Researcher: The binder covers a stretch of β-sheet and its neighboring loops on a DUF1579 domain-containing protein.

The target sequence is: MGDFDFYVGTWNVVNRRLRERLTGSDEWEEFPGVSVAHGFFGGGGNFDEITFPTKGFSGATLRIFDPSTEQWSIYWMNSGRGELEQPPMVGRFVDGVGRFYADDKHEGRPVRCRFIWSEITATTARWEQAFSVDGERTWETNWIMTSTRAAD

The starting minibinder, 81 residues long, is: HEETLLELLVRLLEKGEISEVNFFGFVKKLAPADPELKKIVEDFKKKMKKKGKSSKSGSYSRKELLKLVKSIKKLMKRRSQ

Here is the predicted structure of the unmutated complex.
């Protein structure tokens, strides 16, 4: 537990997101984000809200540690829906790298979803999302957030 | 005392540091296990509906949201004795 304590604070985020998922396309878009994260439960919880000013929406993420399994559950909510996404992403950190998984759907198609948190320092962090449609044999990364801690 | 999720959400709403949509989305997750919180939120929504407001439009005033904050803080204070 305490694995998300590094993220508490304000972050400037450079988003790179694949324009078409699961089509073989390699066309990416880039856009800014601002994330503000808070800890709770003495480091057993983490909450952030991220705004994408050029896209006109925001999202929120809730991260809860389960001491019985020693895993985190990560819940996402898009401002346009107002509902927590289910099921949560579940996983843990090993040697400074967090890997989290859930089953999901993309345009009705079953996918396995993976988050990776990596490259974590006092002032930097990287997050990525990938989909697999072949039982985790191959992964298509479709969203990368490169984050730098805001100076204040 | 370690700050709980409800305490954090209320503090952020009071400070204007969480969007209304996200606040109510997380409170909706907490409400099934907290009947007193559920009642406070439902009473607030009923009162706003009588004023011709809808939670779908997300347009409660800051004054109205601060009244909700006050009601939840009153609950939290009773629980802490």
């Amino acid at each position: 537990m305490g694995d998300f304590d590094f993220y508490v604070g304000t972050w400037n985020v450079v988003n790179r997101r694949l324009r078409e998922r699961l089509t073989g396309s390699d066309e990416w878009e880039e856009f800014p984000g601002v994330s503000v994260a808070h800890g709770f439960f003495g480091g057993g919880g983490n909450f952030d809200e991220i705004t994408f000013p050029t896209k006109g929406f925001s999202g929120a993420t809730l991260r809860i540690f389960d001491p019985s399994t020693e895993q985190w559950s990560i819940y996402w909510m898009n401002s346009g829906r107002g509902e927590l996404e289910q099921p949560p992403m579940v996983g843990r950190f090993v040697d400074g790298v967090g890997r989290f998984y859930a089953d999901d759907k993309h345009e009705g198609r079953p996918v396995r979803c993976r988050f990776i948190w990596s490259e974590i320092t006092a002032t930097t962090a990287r997050w990525e999302q990938a989909f697999s449609v072949d039982g985790e044999r191959t992964w298509e990364t479709n969203w990368i957030m490169t984050s730098t801690r805001a100076a204040d | 005392h370690e700050e709980t999720l409800l305490e954090l959400l209320v503090r952020l709403l009071e400070k204007g540091e969480i969007s209304e949509v996200n606040f109510f989305g997380f409170v909706k997750k907490l409400a099934p296990a907290d009947p007193e919180l559920k009642k406070i939120v439902e009473d607030f929504k009923k009162k706003m509906k009588k004023k011709g407001k809808s939670s779908k439009s997300g347009s409660y005033s800051r004054k109205e949201l601060l009244k909700l904050v006050k009601s939840i803080k009153k609950l939290m204070k009773r629980r802490s004795q």

How do the two meet?

Modeller: Every structure and effect here is computed rather than measured, with outcomes resting on how a predicted interface is rated. The binder's N-terminal loop lies against target Phe41 and Gly42. Helix 1 covers target His38, Phe40, Phe47 and Leu62, while helix 2 reaches target Glu49, Ala60, Met77 and Leu84. Each binder variant is built on and compared with the best design so far, called the reference.

Researcher: What does p.Thr4Leu/p.Asn22Thr/p.Pro32Lys do?

Modeller: It outperforms the start in silico and becomes the reference. In helix 2, Thr22 keeps asparagine's hydrogen bond to target Glu49 and rests on Phe47 instead of Ala60 and Met77; position 32 has no lasting contact either way. The binder shifts: loop residue 4 moves from target Phe41 to Ile64, Leu5 gains target Ile64 and Tyr75, and Glu2 and Glu3 release the target's Phe41 loop. No single mutation can take the credit.

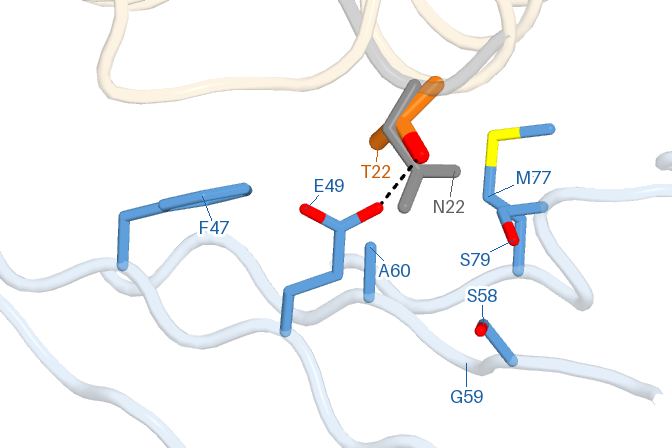
The p.Asn22Thr site, with the old side chain gray, the new one orange and target residues, including Phe47, Glu49 and Met77, blue. Here and below, any dashes link polar atoms that lie close in one sampled model; only those that persist from model to model count as bonds in the text.

Researcher: And p.Glu17Thr, in the loop between the helices?

Modeller: The prediction is essentially unchanged, so the reference stays. Threonine keeps glutamate's contact with target His38 and adds Phe47, but binder Ser19 and Thr22 lose hydrogen bonds to target Glu49. Gain and loss may cancel.

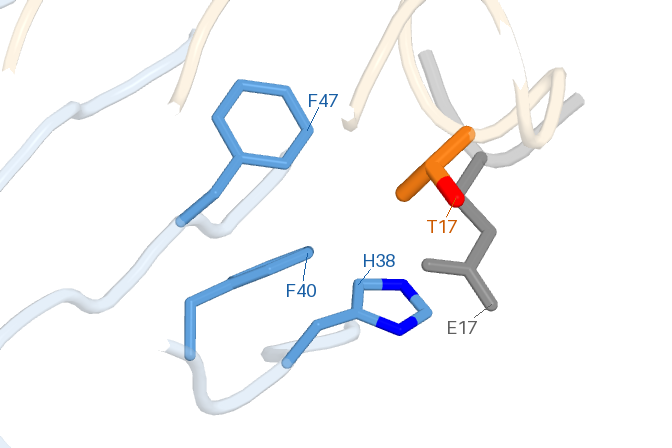
The p.Glu17Thr site beside target His38, Phe40 and Phe47.

Researcher: How does p.Leu12Trp fare?

Modeller: It is strongly disfavored by the calculation. Leu12, in helix 1, sits against target Phe40 and Phe47, whereas with tryptophan the binder cannot be placed reliably. The indole is probably too bulky for that space.

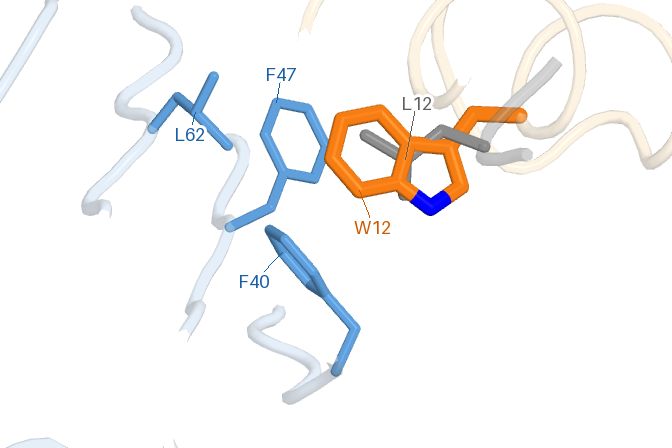
The p.Leu12Trp site with target Phe40, Phe47 and Leu62.

Researcher: What about p.Lys15Phe?

Modeller: That comes out behind in the prediction. Lys15, in helix 1, only grazes target Phe40. Phenylalanine finds no stable partner, and binder Arg11 loses target Phe41, so the added hydrophobic surface apparently buys no packing.

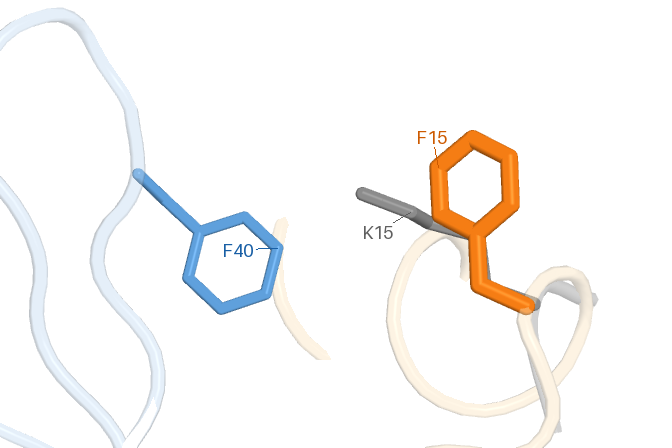
The p.Lys15Phe site near target Phe40.

Researcher: What happens with p.Val21Ser/p.Phe26Arg/p.Lys29Leu?

Modeller: The combination is predicted to destabilize the complex greatly, leaving no dependable pose. All three lie in helix 2. In the reference, Val21 and Lys29 just brush the target, while Phe26 covers target Ala60, Leu62, Tyr75 and Met77. A charge on that nonpolar patch is a plausible cause, though it is not isolated.

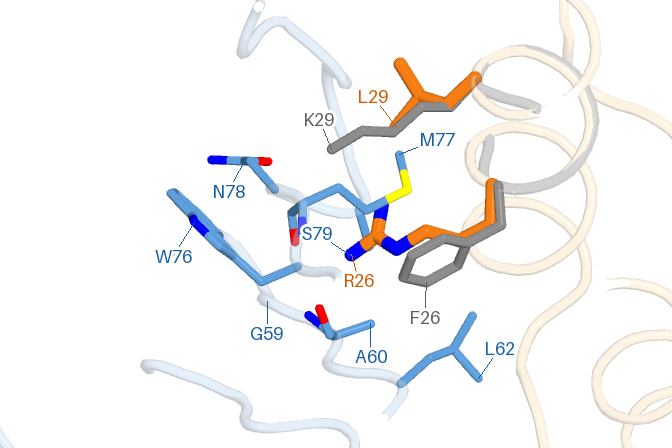
The p.Phe26Arg/p.Lys29Leu sites, with the variant overlaid on the reference pose, near target Ala60, Leu62, Trp76 and Met77.

Researcher: And p.Leu5Phe/p.Glu17Gln/p.Val21Thr?

Modeller: It underperforms in silico. Phe5, in helix 1, keeps leucine's target partners Leu62, Ile64 and Tyr75, Gln17 stays on target His38, and residue 21 trades a light touch on target Ser79 for Gly80. Helix 2 even gains packing on target Met77 and Leu84, so the contacts do not explain the decline.

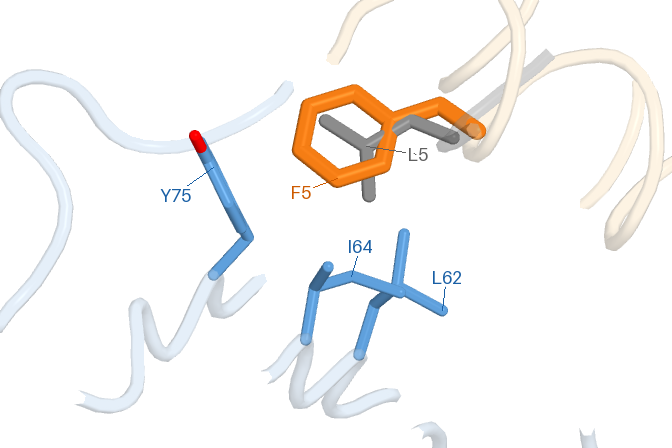
The p.Leu5Phe site against target Leu62, Ile64 and Tyr75.

Researcher: What is the effect of p.Glu17Asp?

Modeller: It is computed to be neutral and is not kept. The shorter acid still meets target His38, suggesting that reach matters little at this loop position.

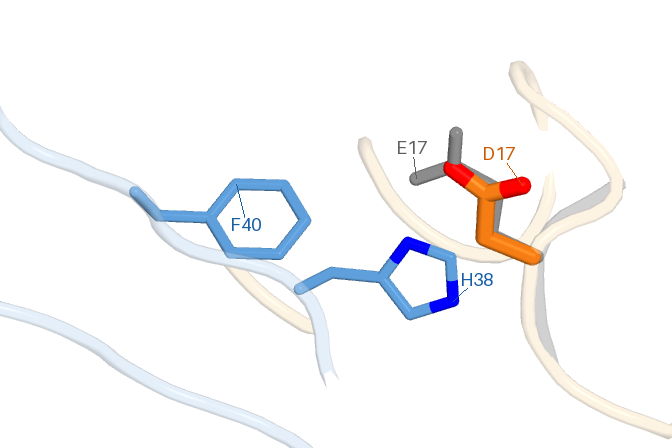
The p.Glu17Asp site with target His38 and Phe40.

Researcher: How about p.Leu9Phe/p.Val21Ala/p.Phe26Tyr?

Modeller: This variant comes out far behind in the prediction, and its placement is uncertain. In the reference, Leu9 of helix 1 and Phe26 both lean on target Leu62, with Val21 at the rim. Enlarging both may crowd that spot, and tyrosine's hydroxyl is costly to bury without a partner, but the effects cannot be separated.

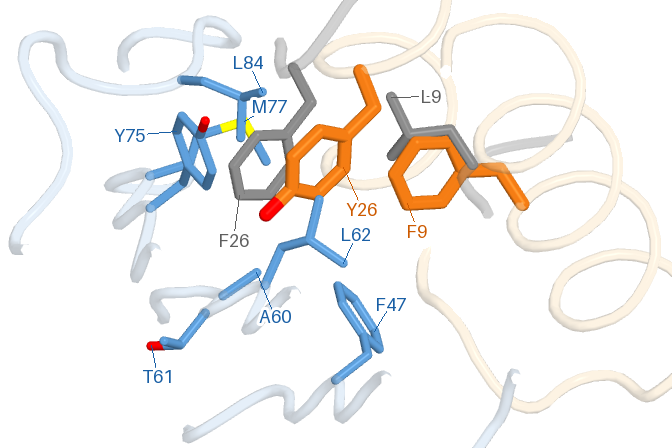
The p.Leu9Phe/p.Phe26Tyr sites among target Phe47, Leu62, Tyr75 and Met77.

Researcher: And p.Phe26Leu?

Modeller: It is computed to be unfavorable. Leucine keeps target Met77 and picks up Phe47, but gives up Ala60, Leu62 and Tyr75; binder Arg11 also leaves target Phe41. The broad ring seems to cover this part of the sheet better than a smaller aliphatic group, other positions being equal.

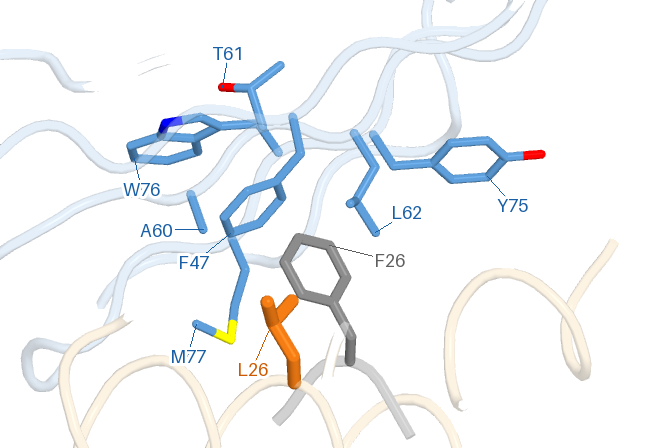
The p.Phe26Leu site with target Phe47, Ala60, Leu62, Tyr75 and Met77.

Researcher: What does p.His1Ile/p.Leu5Gln/p.Ile18Leu give?

Modeller: It is heavily disfavored by the calculation, and no trustworthy pose emerges. In the reference, terminal His1 touches target Ile64 and hydrogen-bonds to Ser73, Leu5 lies on target Leu62, Ile64 and Tyr75, and loop residue Ile18 meets target Phe47. Removing that hydrogen bond, putting an amide on nonpolar surface and changing the branching at 18 could each contribute.

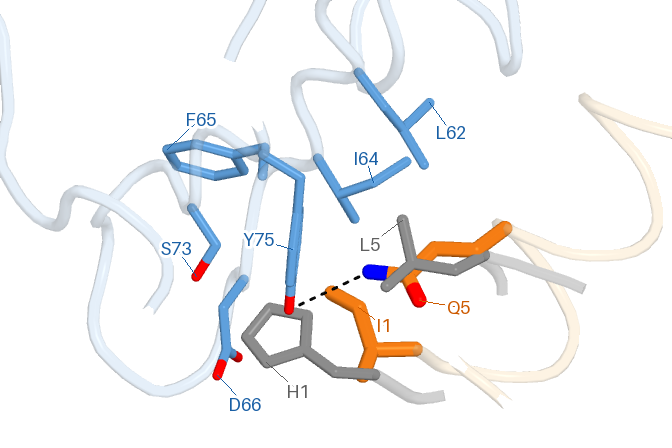
The p.His1Ile/p.Leu5Gln sites near target Leu62, Ile64, Ser73 and Tyr75.

Researcher: And p.Leu5Gly?

Modeller: It is predicted to destabilize the complex. Glycine loses target Tyr75 and scarcely reaches Leu62 and Ile64. Helix 2 gains some packing, but binder Ser19 and Thr22 lose hydrogen bonds to target Glu49. The missing side chain likely leaves nonpolar surface uncovered, and glycine may also loosen helix 1.

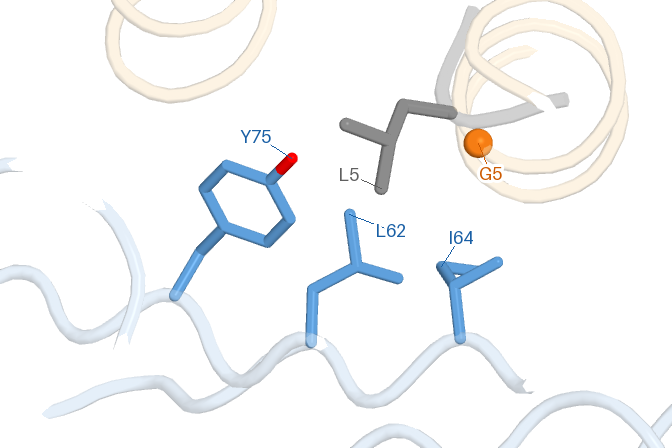
The p.Leu5Gly site facing target Leu62, Ile64 and Tyr75.

Researcher: How does p.Leu5Arg/p.Leu8Ile/p.Phe26Val compare?

Modeller: It comes out about level, so the reference stands. Arg5 keeps leucine's partners, presumably through its long aliphatic stem. Ile8, in helix 1, adds target Phe47 to Phe40, Phe41 and Leu62, while Val26 retains only target Met77. Binder Glu17 gains a hydrogen bond to target His38, and binder Leu9 and Arg11 lose contacts. The gains may offset the smaller residue at 26.

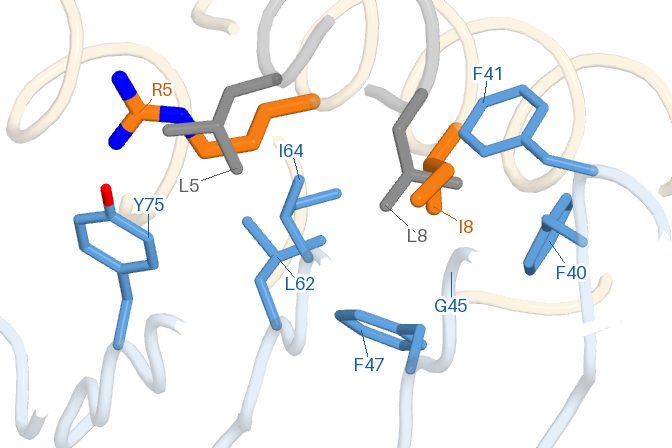
The p.Leu5Arg/p.Leu8Ile sites with target Phe40, Phe41, Phe47, Leu62 and Tyr75.

Researcher: What about p.Leu4Thr?

Modeller: It is favored by the calculation and becomes the reference. The binder shifts back as residue 4 leaves target Ile64 for Phe41. Binder Glu2 again lies on target Phe41 and Gly42, and Glu3 regains its backbone-to-backbone hydrogen bond with target Phe41, apparently outweighing Leu5's loss of target Ile64 and Tyr75. With the starting threonine restored, the advantage over the start belongs to p.Asn22Thr/p.Pro32Lys.

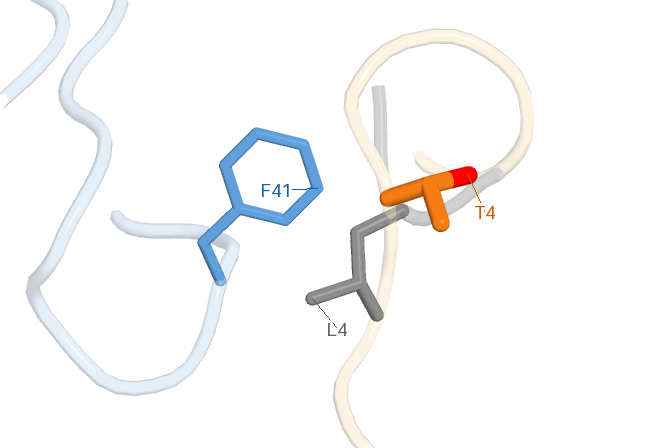
The p.Leu4Thr site beside target Phe41, with the old binder overlaid on the new pose.

Researcher: And p.Val21Thr?

Modeller: It makes no appreciable computed difference, and valine stays. Both side chains rest on target Ser79, and their similar shapes probably serve equally at this edge.

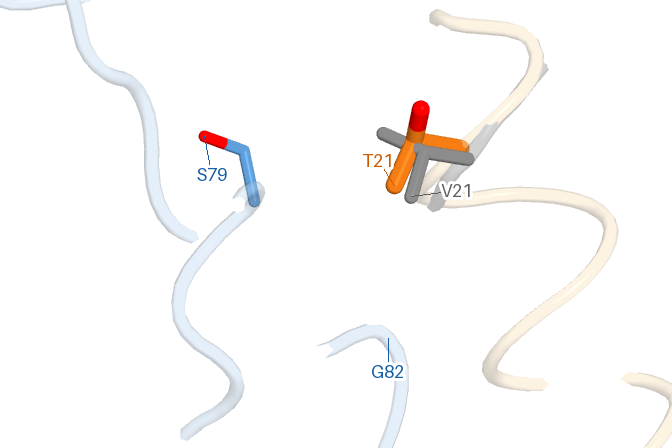
The p.Val21Thr site near target Ser79 and Gly82.

Researcher: What comes of p.Leu5Ala/p.Val21Met/p.Thr22Asp?

Modeller: It underperforms badly in silico, with no reliable binding arrangement. In the reference, Leu5 covers target Phe40 and Leu62, Val21 meets target Ser79, and Thr22 touches target Phe47 and hydrogen-bonds to Glu49. Aspartate could repel that glutamate and alanine offers less packing, but neither is tested alone, nor is methionine.

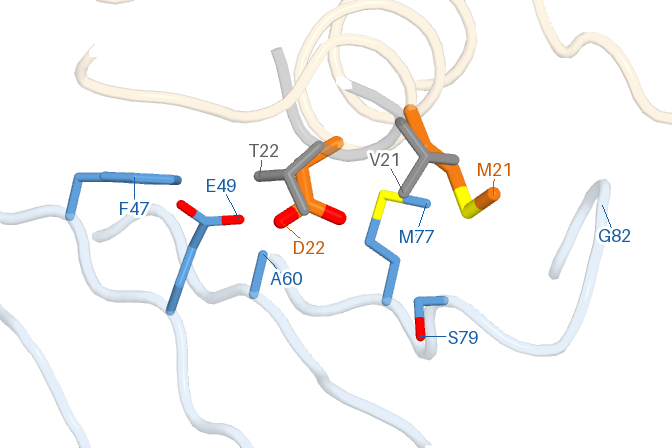
The p.Val21Met/p.Thr22Asp sites with target Phe47, Glu49, Met77 and Ser79.

Researcher: And p.Leu8Trp?

Modeller: It is computed to be highly unfavorable. Tryptophan contacts target His38, Phe40 and Phe47 just as leucine does. Despite some new packing elsewhere, binder Glu2 leaves target Phe41 and Gly42, and Glu3 loses its backbone hydrogen bond. The larger ring seems to pry the N-terminal loop away.

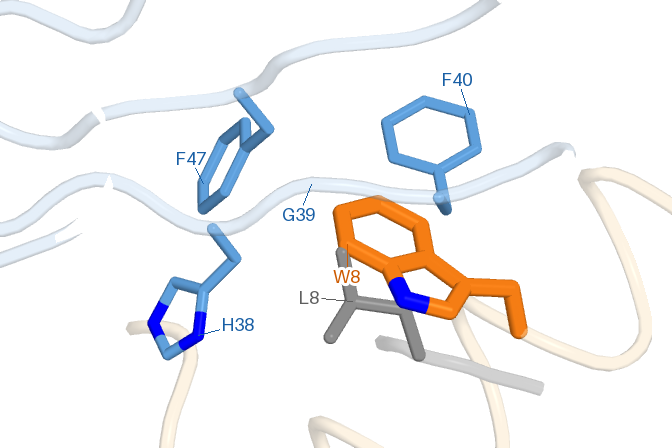
The p.Leu8Trp site against target His38, Phe40 and Phe47.

Researcher: How does p.Glu2Ile turn out?

Modeller: It is predicted to destabilize the complex severely. Glutamate lies on target Phe41 and Gly42, whereas isoleucine holds no persistent contact. The binder slides toward target Ile64 and Tyr75, losing Glu3's backbone hydrogen bond and Leu5's contact with target Phe40. This suggests that Glu2 helps seat the N-terminal loop.

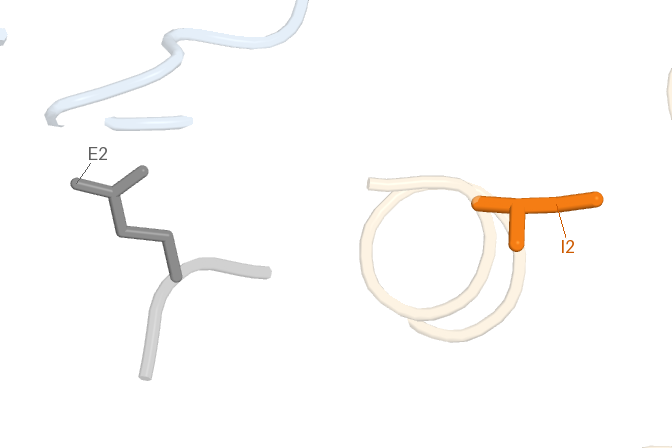
The p.Glu2Ile site, with the old binder overlaid on the new pose and no target residue near enough to draw.

Researcher: What about p.Ser19Lys?

Modeller: It roughly ties with the reference and is not carried forward. This loop residue loses its side-chain hydrogen bond to target Glu49 but keeps the backbone one, and lysine lies along target Glu49 and Ser58. The backbone bond may be the part that matters.

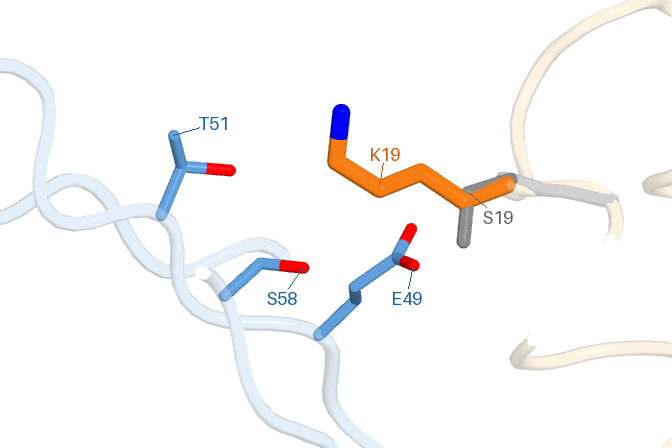
The p.Ser19Lys site with target Glu49, Thr51 and Ser58.

Researcher: And p.Lys29Ser?

Modeller: It comes out ahead in the prediction and becomes the reference. Lysine and serine both contact target Leu84 from helix 2, so the contacts offer no clear explanation. A small, uncharged residue may sit more easily beside that nonpolar side chain.

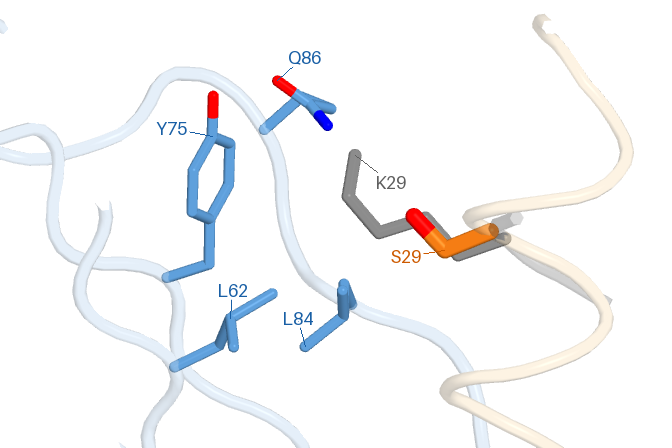
The p.Lys29Ser site near target Leu62, Tyr75, Leu84 and Gln86.

Researcher: Which design ranks highest overall?

Modeller: The one carrying p.Asn22Thr/p.Lys29Ser/p.Pro32Lys, which far outperforms the start in silico and has a confidently predicted interface.

Its sequence is: HEETLLELLVRLLEKGEISEVTFFGFVKSLAKADPELKKIVEDFKKKMKKKGKSSKSGSYSRKELLKLVKSIKKLMKRRSQ

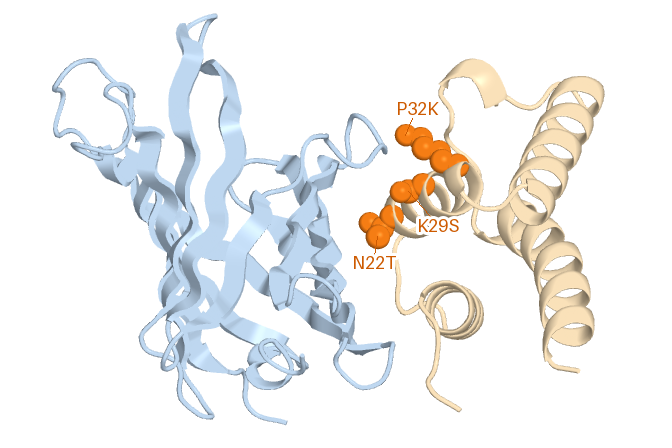
The whole final complex, with the target pale blue, the binder pale orange and side chains that differ from the start as orange spheres.

Researcher: What does this target want from a binder?

Modeller: The predictions favor a closely fitted hydrophobic core. Binder Leu5, Leu8, Leu9, Leu12 and Ile18 supply medium-sized aliphatic side chains over target Phe40, Phe47 and Leu62, and the ring of Phe26 extends the cover to target Ala60, Met77 and Leu84.

Around that core, they favor an N-terminal loop with Glu2 and Thr4, which lets the backbone of Glu3 pair with target Phe41. Target Glu49 takes hydrogen bonds from the backbone of binder residue 19 and a neutral donor such as Thr22. Serine is preferred to lysine at binder position 29, while 17, 19 and 21 tolerate the single substitutions tried.

The calculations argue against tryptophan at binder positions 8 or 12, phenylalanine at 15, glycine at 5, leucine alone at 26, and aliphatic replacements at 2 or 4. An acid at 22 and arginine or tyrosine at 26 also look risky, though they appear only alongside other mutations. Even on this nonpolar surface, the predictions favor side chains that fit over ones that simply add hydrophobic bulk.